The surface this binder covers is the exposed face of a helix, the loop that follows it and the edge of a neighbouring strand. It belongs to a putative serine 3-dehydrogenase from Bacilli, of which our sequence may be a single domain. The binder is a nanobody.

The target: MSMKGKVVVIMGASSGIGAATANLLASQGAKLSLAARRLDRLTAIQAQNPTATIKVFTADVTKAADVQAVITGTLAEYGRIDVLFNNAGIMPVNNLNQGAQQEWQQMLDINVNGVLNGINAVLPIMRKQTI

The starting nanobody: EVQLLESGGGEVQPGGSLRLSCAASGFTFSDDLMSWYRQAPGKQREWVSTILRGGEPLYAESVKGRFTISRDNAKNTLYLQMSSLRAEDTAVYYCATIIHRDRFIRVPTTAYWGQGTLVTVKP

Here is the predicted structure of the unmutated complex.
């Protein structure tokens, strides 16, 4: 199973499940953007995966401006987003919609087919492996 | 210029103990996490332990309970106390740090590495 070359954003990446997900996906060759309030915990994930491509963002996921900065920064670095994993649950659309409607539309377009079904995006390997 | 210098390696019998040190300079030591890695002959370098700026330690499962990471911010020195050593712990041990330049880091971070110190656990 390979996530190689897939761009995955993990919001809330410093928590137990988020951190474990980050380490797993890094081991599978994914390119990661990790966002959380604790930069030191995000840096620890980078330290644990020294050959992986991992960018980190200090962000409060409850603040729309911070989430927007993570998405914009990820697109600037990787040119795409294949999966958005929200460790704190569903990312409220209204947080993305506060003055950033064009940006959340672009995010939906970039993650073609199944963006609104983002739960399936956590397992994109099965869909990409048929191509 | 960031400089990291490991010391304290040597030969030890199985079940023995060693304490590794890493002298650091060229950055604000207390502001950054510090890590230990190791590389056995023919193997990839692997993460061993990290200590956060506030002192919280993290360990790889293979060393948890046997190794203790610590730091002395007054001396700019990182330590790894190794006990209950096994043959599979034989490796060159490196200290490292990752330094970020701004709060919203979107680019590859800079990792700085020492030259390493050899630990050999005799059969």
């Amino acid at each position: 199973m390979s996530m190689k070359g897939k761009v995955v954003v993990i919001m809330g990446a410093s928590s137990g499940i988020g951190a474990a997900t980050a380490n797993l996906l890094a081991s599978q060759g994914a390119k990661l953007s990790l966002a959380a309030r604790r930069l030191d915990r995000l840096t620890a994930i980078q330290a644990q995966n020294p050959t992986a491509t991992i960018k980190v963002f200090t962000a409060d996921v409850t603040k729309a401006a911070d989430v927007q900065a993570v998405i914009t920064g990820t697109l600037a670095e990787y040119g795409r987003i294949d999966v958005l994993f929200n460790n704190a649950g569903i990312m409220p659309v209204n947080n993305l919609n506060q003055g950033a409607q064009q940006e959340w539309q672009q995010m939906l377009d970039i993650n073609v087919n199944g963006v609104l079904n983002g739960i399936n995006a956590v397992l994109p390997i099965m869909r990409k492996q048929t191509i | 210029e960031v400089q990291l210098l490991e010391s304290g390696g040597g030969e030890v019998q199985p079940g023995g103990s060693l304490r590794l040190s890493c002298a650091a300079s060229g950055f604000t030591f207390s502001d950054d996490l510090m890590s230990w890695y190791r590389q056995a002959p023919g193997k990839q370098r692997e993460w061993v332990s990290t200590i956060l700026r506030g002192g919280e330690p993290l360990y790889a499962e293979s060393v948890k309970g046997r190794f203790t990471i610590s730091r002395d911010n007054a001396k700019n020195t990182l330590y790894l106390q190794m006990s209950s050593l096994r043959a599979e712990d034989t490796a060159v041990y490196y200290c490292a740090t990752i330094i970020h330049r701004d709060r919203f880091i979107r680019v590859p971070t800079t990792a700085y590495w020492g030259q390493g110190t050899l630990v050999t656990v005799k059969p």

Every structure here is a prediction, and every effect on binding is computed from those models rather than measured. Numbering runs sequentially along each chain, without an antibody scheme.

At the start, the nanobody's CDR loops and framework lie along the target helix from Leu39 to Gln48, with further contacts at target Pro50 and Val56. Edits are always in the binder, and we compare each variant with the parent, meaning the best design so far.

## Variant 1: Ile98His

We begin in CDR3, where Ile98 rests against target Thr43, Gln46 and Ala47. Histidine in its place is predicted to be deleterious, so we keep the parent. No reliable pose emerges, but a polar ring may be a poor substitute for a hydrocarbon against this helix.

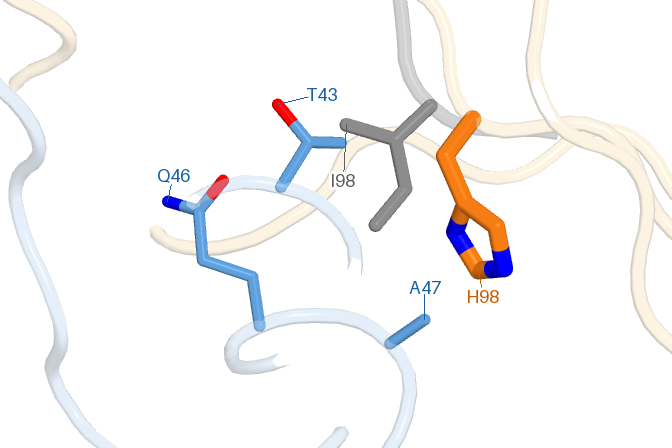
Ile98His beside target Thr43, Gln46 and Ala47, with the old side chain gray, the new one orange and target residues blue. Dashes in these pictures mark polar contacts in a single prediction; the discussion ignores those that don't recur across predictions.

## Variant 2: Ile105Val and Ala111Arg

Also in CDR3, Ile105 touches target Leu39 and Val56, while Ala111 has no stable partner. With both edited, computed binding goes up sharply, and this becomes the parent.

Val105 sits in a different place, against target Phe57 and Ala69, and pairs its backbone with that of target Thr58. Arg111 hydrogen-bonds to the backbone of target Gln46 and leans on Pro50. Between and beside them, binder Phe104 gains a backbone hydrogen bond to target Thr58, binder Arg106 a salt bridge to target Glu77, and binder Val107 a contact with target Leu39. Binder Leu52 loses its packing against target Asp40. CDR3 seems to have resettled along the strand and a second helix, though we cannot credit either edit alone.

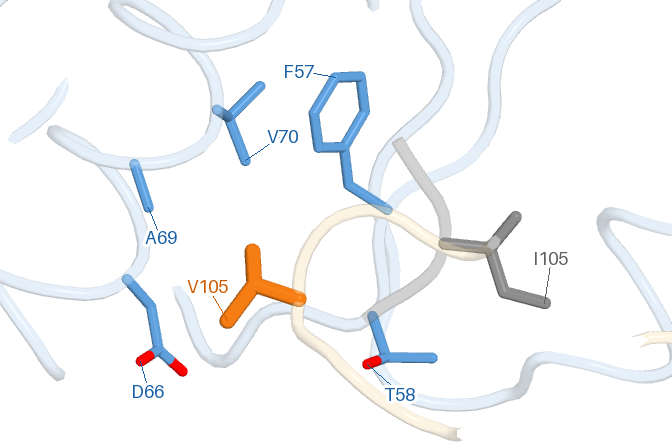
Ile105Val near target Phe57, Thr58 and Ala69, with the old binder superimposed on the new pose.

## Variant 3: Asp102Pro

Asp102, in CDR3, makes no lasting contact with the target. The proline version is a better predicted binder, and we carry it forward.

Pro102 stays off the target too, but its neighbours shift. Binder Val105, Val107 and Thr109 pick up target Asp66, Phe57 and Gln46 respectively, while binder Ile98 and His100 let go of target Thr43. Proline restricts the backbone and may favor a loop shape that suits the strand.

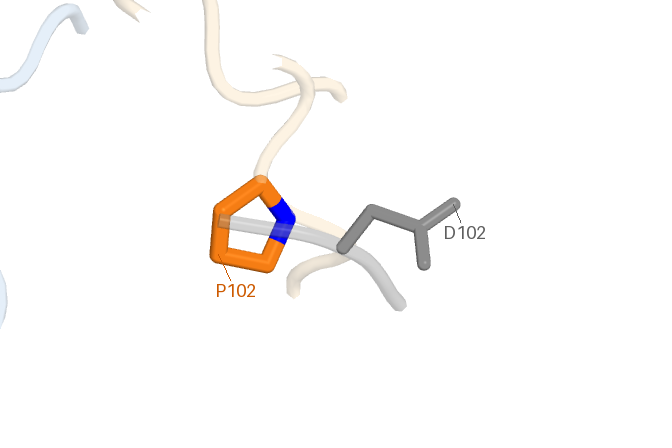
Asp102Pro, with no target residue near enough to show.

## Variant 4: Leu33His

Over in CDR1, Leu33 lies against target Thr43 and Ala44. Histidine is predicted to be neutral, and the parent stays.

His33 keeps both contacts and adds hydrogen bonds to target Thr43 and the Asp40 backbone. Binder Arg53 gains a salt bridge to that aspartate, while binder Thr109 stops packing against target Gln46. Perhaps the new polar bonds only repay the cost of displacing water.

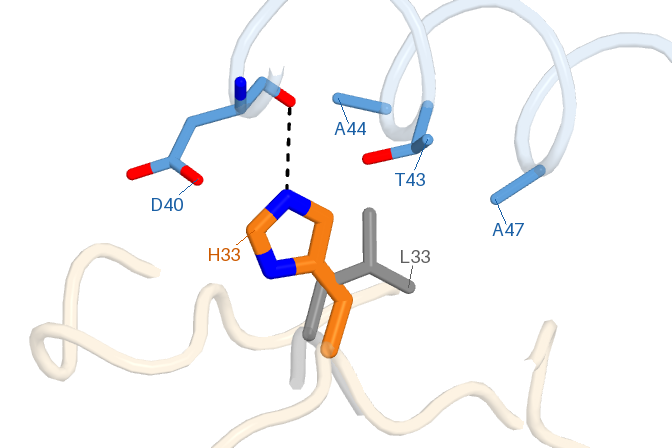
Leu33His among target Asp40, Thr43, Ala44 and Ala47.

## Variant 5: Leu33His and Arg111Leu

Now take the same histidine, facing target Thr43 and Ala44, and also replace Arg111, which holds target Gln46 and Pro50. The predicted loss is large, and neither edit is kept.

The complex cannot be modelled with confidence. Since Leu33His alone is neutral, suspicion falls on Arg111Leu, at least in this combination. Leucine offers neither arginine's hydrogen bond nor a broad, flat group to lay against the proline.

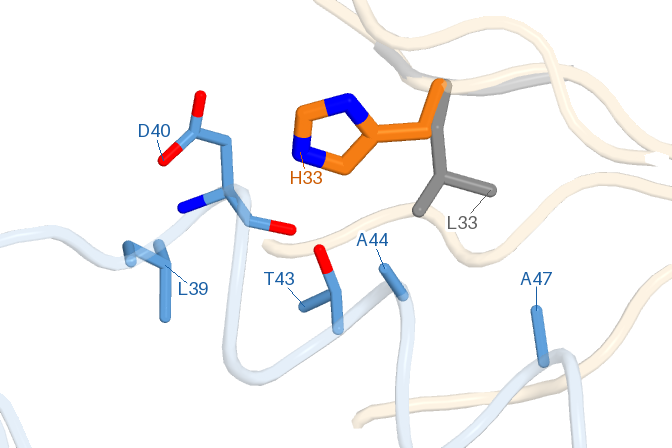
Leu33His near target Asp40, Thr43 and Ala44, with the variant superimposed on the parent's pose.

## Variant 6: Leu33Phe and Val107Ala

Here we enlarge Leu33, against target Thr43 and Ala44, and trim Val107, which touches target Leu39, Val56 and Phe57 and pairs with the Val56 backbone. This is expected to be a much weaker binder, so we set it aside.

Without a trustworthy pose, we can only suggest crowding at the helix, a gap at the strand, or both.

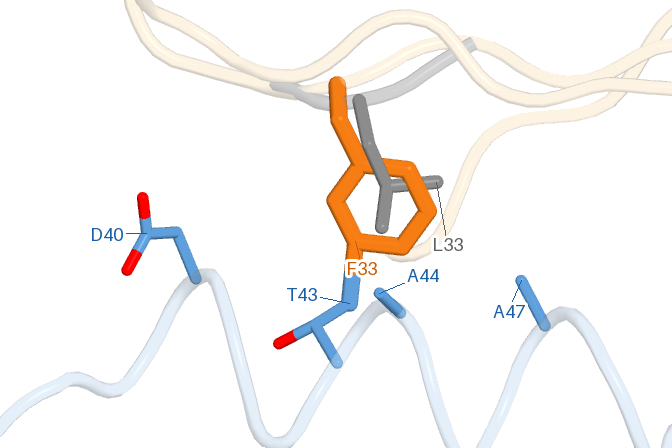
Leu33Phe with target Asp40, Thr43, Ala44 and Ala47.

## Variant 7: Asp32Tyr and Phe104Gly

Asp32 in CDR1 has no regular target partner, and Phe104 in CDR3 now only grazes target Thr58. The pair of edits is predicted to be beneficial, giving us a new parent.

Tyr32 finds no partner either, while Gly104 makes a backbone hydrogen bond to target Thr58. Glycine's flexibility may ease the approach to the strand, but an indirect contribution from Tyr32 is also possible.

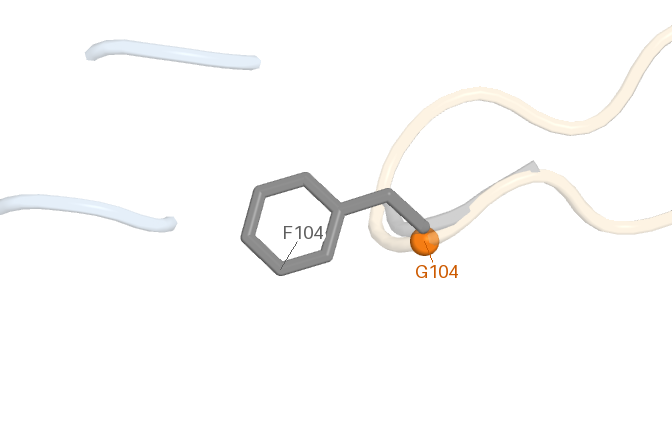
Phe104Gly, with no target residue within drawing range.

## Variant 8: Leu52Ser

Leu52, in CDR2, brushes target Asp40, Arg41 and Ala44. Serine leaves computed binding about level and is not adopted.

Ser52 makes no consistent contact, and binder Glu56 loses its salt bridge to target Arg41. Apparently this edge of the interface contributes little.

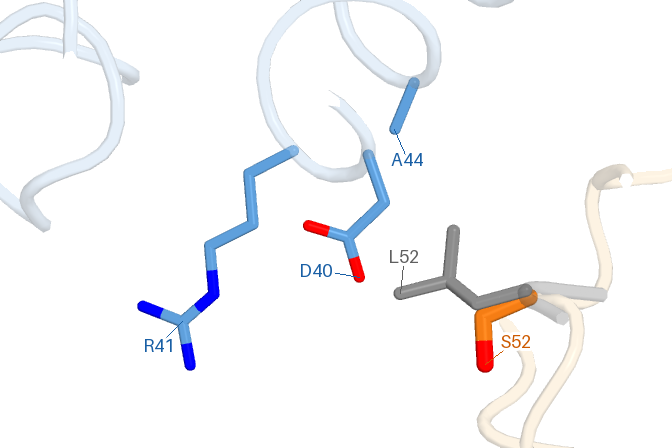
Leu52Ser opposite target Asp40, Arg41 and Ala44.

## Variant 9: Gly104His and Val105His

Both old residues make backbone hydrogen bonds to target Thr58, and Val105 also nestles against target Phe57, Asp66 and Ala69. Two histidines bring neither a predicted gain nor a loss, so the parent stands.

Both backbone bonds survive. His105 gives up target Phe57 but keeps Ala69 and adds hydrogen bonds to Asp66 and the Thr58 backbone, while binder Val107 slips off Thr58. Backbone pairing may matter more here than the exact side chains.

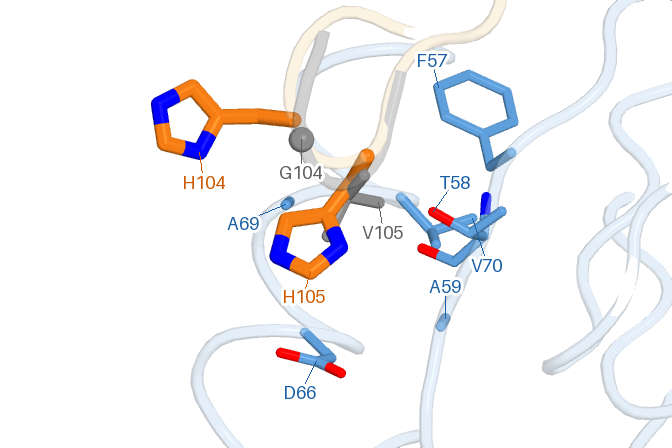
Val105His and Gly104His by target Phe57, Thr58, Asp66 and Ala69.

## Variant 10: Val107Leu and Arg111Ala

Val107 fits among target Leu39, Val56, Phe57 and Thr58, and Arg111 engages target Gln46 and Pro50. Computed binding goes down with these edits, and we drop them.

Leu107 keeps the backbone bond to target Val56 but loses Phe57 and Thr58, and Ala111 no longer holds the target. Either change could account for the decline.

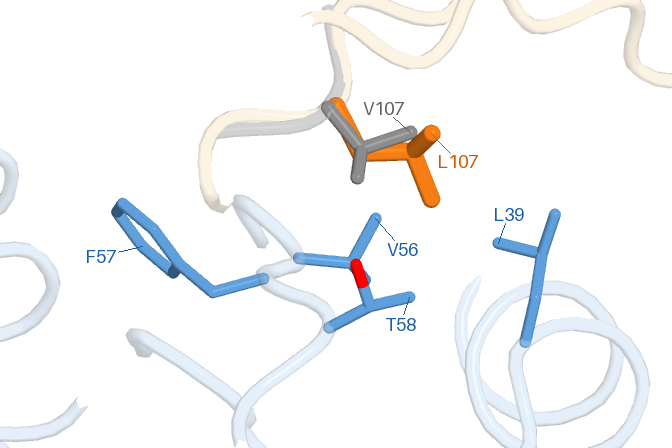
Val107Leu against target Leu39, Val56, Phe57 and Thr58.

## Variant 11: Val107Tyr

This time Val107 changes alone, in its niche between target Leu39 and the strand. The result is a poorer predicted binder, so valine stays.

Tyr107 still touches target Leu39 and Thr58 and pairs with the Val56 backbone, but its packing against Val56 and Phe57 is gone. Binder Gly104 loses its bond to target Thr58, and binder Val105 leaves target Phe57 and Asp66. The ring is probably too bulky, whereas compact, beta-branched valine suits a paired strand.

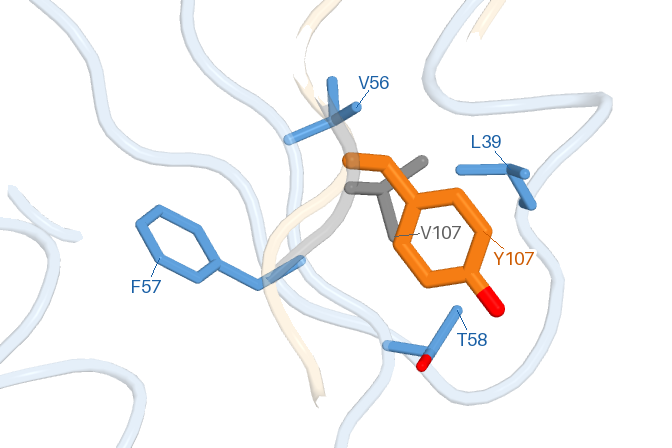
Val107Tyr beside target Leu39, Val56, Phe57 and Thr58.

## Variant 12: Ser35Asp and Gly104Ser

Ser35, in CDR1, just reaches target Ala47, and Gly104 has its backbone bond to target Thr58. Together the edits are predicted to be strongly deleterious, and both are discarded.

There is no dependable pose to inspect. Burying a charge beside an alanine could be costly, but we cannot separate that from the loss of glycine.

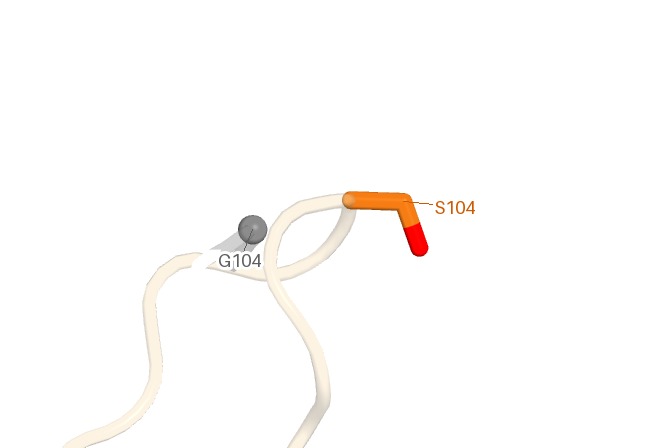
Gly104Ser, with the variant superimposed on the parent's pose and no target residue close enough to draw.

## Variant 13: Leu52Ile and Arg106Glu

Leu52 skims the first target helix, while Arg106 lies on target Phe57 and Gly73 and forms a salt bridge with Glu77. Predicted binding is essentially unchanged, as is our parent.

Ile52 remains marginal, and Glu106 retains only target Phe57. Tolerance of a reversed charge suggests that the salt bridge is worth little, as is common for ion pairs exposed to water.

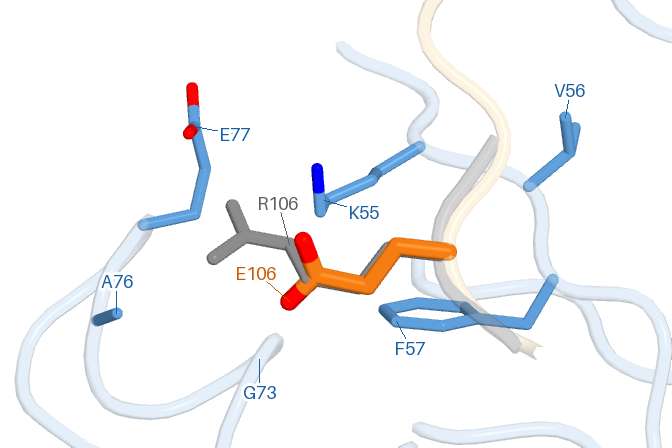
Arg106Glu near target Phe57, Gly73 and Glu77.

## Variant 14: Leu52Asp and Arg111Phe

We replace Leu52, in light contact with target Asp40, Arg41 and Ala44, and Arg111, with its hold on target Gln46 and Pro50. The combination is predicted to be neutral and is not carried forward.

Phe111 lacks the hydrogen bond but spreads over target Gln46, Ala47 and Pro50, and binder Trp113 joins it at the proline. Asp52 has no stable contact, and a salt bridge from binder Arg53 to target Asp40 replaces that from binder Glu56 to target Arg41. A flat ring may stand in for arginine in a way that leucine and alanine cannot.

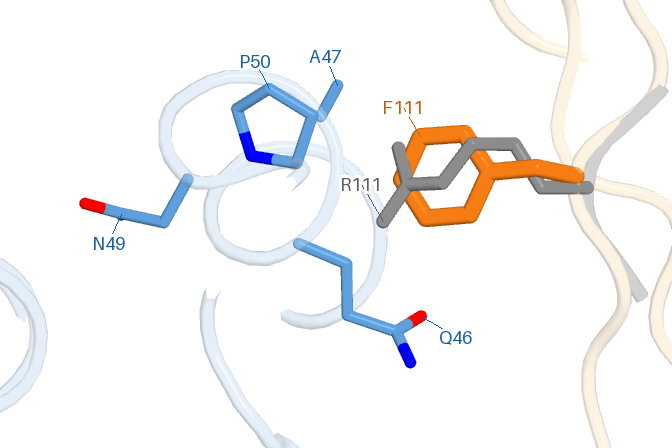
Arg111Phe with target Gln46, Ala47, Asn49 and Pro50.

## Variant 15: Leu52Gln

Now Leu52 alone changes, at the fringe of target Asp40, Arg41 and Ala44. Computed binding hardly moves, and we retain leucine.

Gln52 makes the same glancing contacts, while binder Glu56 again loses target Arg41, further evidence that this bridge is dispensable.

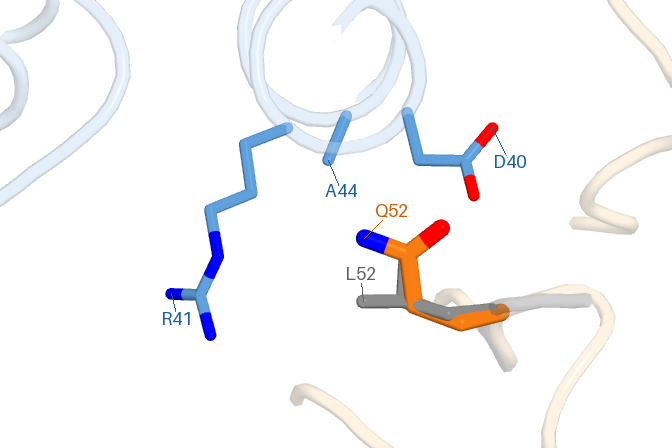
Leu52Gln facing target Asp40, Arg41 and Ala44.

## Variant 16: Arg106His

We return to Arg106 and its target partners Phe57, Gly73 and Glu77. The histidine variant is expected to bind about as well as the parent, which we keep.

Like glutamate, His106 preserves only the contact with target Phe57, which may be all this position needs.

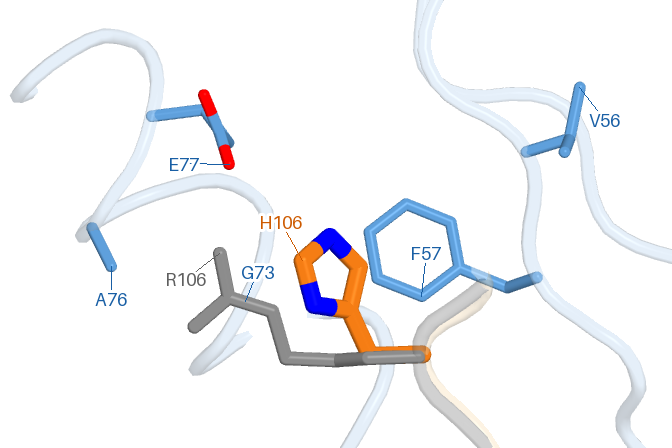
Arg106His alongside target Phe57, Gly73 and Glu77.

## Variant 17: Pro57Thr and His100Tyr

The binder's Pro57, in CDR2, has no persistent target contact, and His100 in CDR3 touches target Leu39. The predicted effect is neutral, so neither edit is taken up.

Thr57 stays unengaged, while Tyr100 covers target Leu39 and Thr43. Binder Arg53 and Ile98 gain target Asp40 and Thr43 respectively, but binder Gly104 loses its bond to target Thr58. These changes may simply cancel.

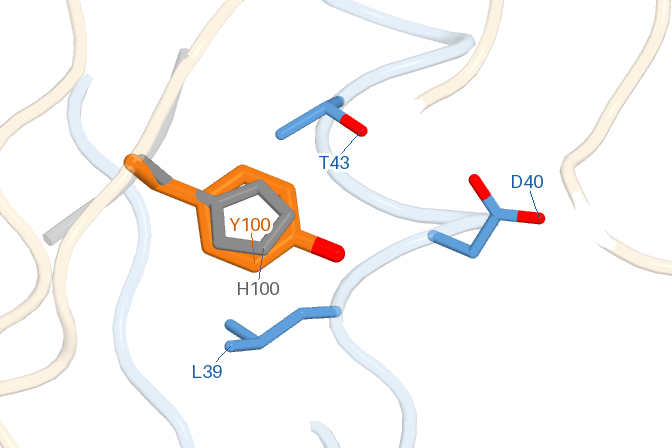
His100Tyr next to target Leu39, Asp40 and Thr43.

## Variant 18: Ser35Phe and Gly104Ser

Ser35 lightly touches target Ala47, and Gly104 bonds to target Thr58. These edits give a predicted loss, and the parent remains.

Phe35 presses on target Ala47, and Ser104 keeps the backbone bond. Binder Leu33, Tyr37 and Arg53 add contacts along the helix, though binder Thr109 loses its packing against target Gln46. The contacts do not explain the loss. Both variants that change Ser35 also carry Gly104Ser, so either position could be responsible.

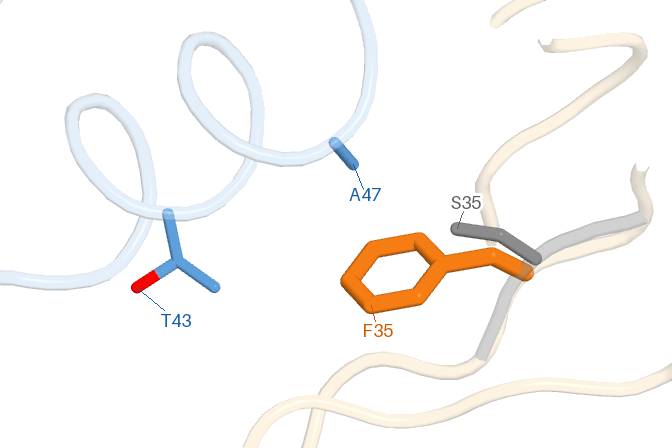
Ser35Phe beside target Thr43 and Ala47.

## What this target wants

The best design is variant 7, a far better predicted binder than the start, with a confidently modelled interface. It carries Asp32Tyr, Asp102Pro, Phe104Gly, Ile105Val and Ala111Arg.

Its sequence: EVQLLESGGGEVQPGGSLRLSCAASGFTFSDYLMSWYRQAPGKQREWVSTILRGGEPLYAESVKGRFTISRDNAKNTLYLQMSSLRAEDTAVYYCATIIHRPRGVRVPTTRYWGQGTLVTVKP

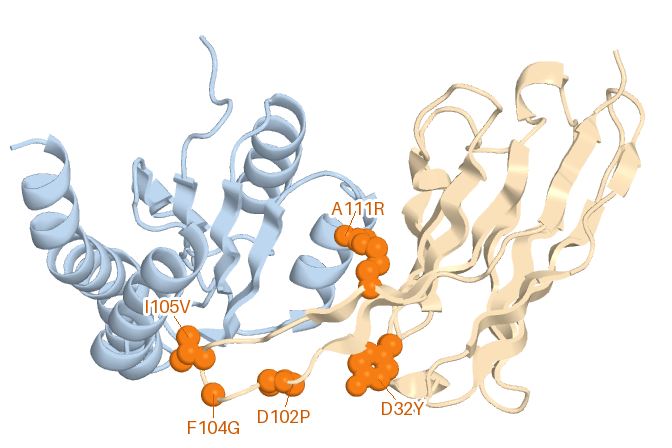
The whole final complex, with the target pale blue, the binder pale orange and side chains that differ from the start as orange spheres.

The predictions favor a CDR3 that runs along the target strand, with the backbones of binder residues 105 and 107 paired to target Thr58 and Val56. They favor compact valine at binder position 107 and proline at 102, probably for loop shape. Glycine and valine serve at 104 and 105, where a pair of histidines is also tolerated.

Along the helix, they favor hydrophobic isoleucine at binder position 98 and a large side chain with a flat end, arginine or phenylalanine, at 111 against target Gln46 and Pro50. Binder Leu33, Tyr37, Trp47, His100 and Thr109 complete that face. Binder positions 52 and 106 are permissive, and extra salt bridges or hydrogen bonds bring no automatic predicted gain.

The clearest things to avoid are histidine at 98 and tyrosine at 107. On the less certain evidence of paired edits, the predictions also disfavor alanine or leucine at 107 or 111, phenylalanine at 33, and aspartate or phenylalanine at 35 together with serine at 104.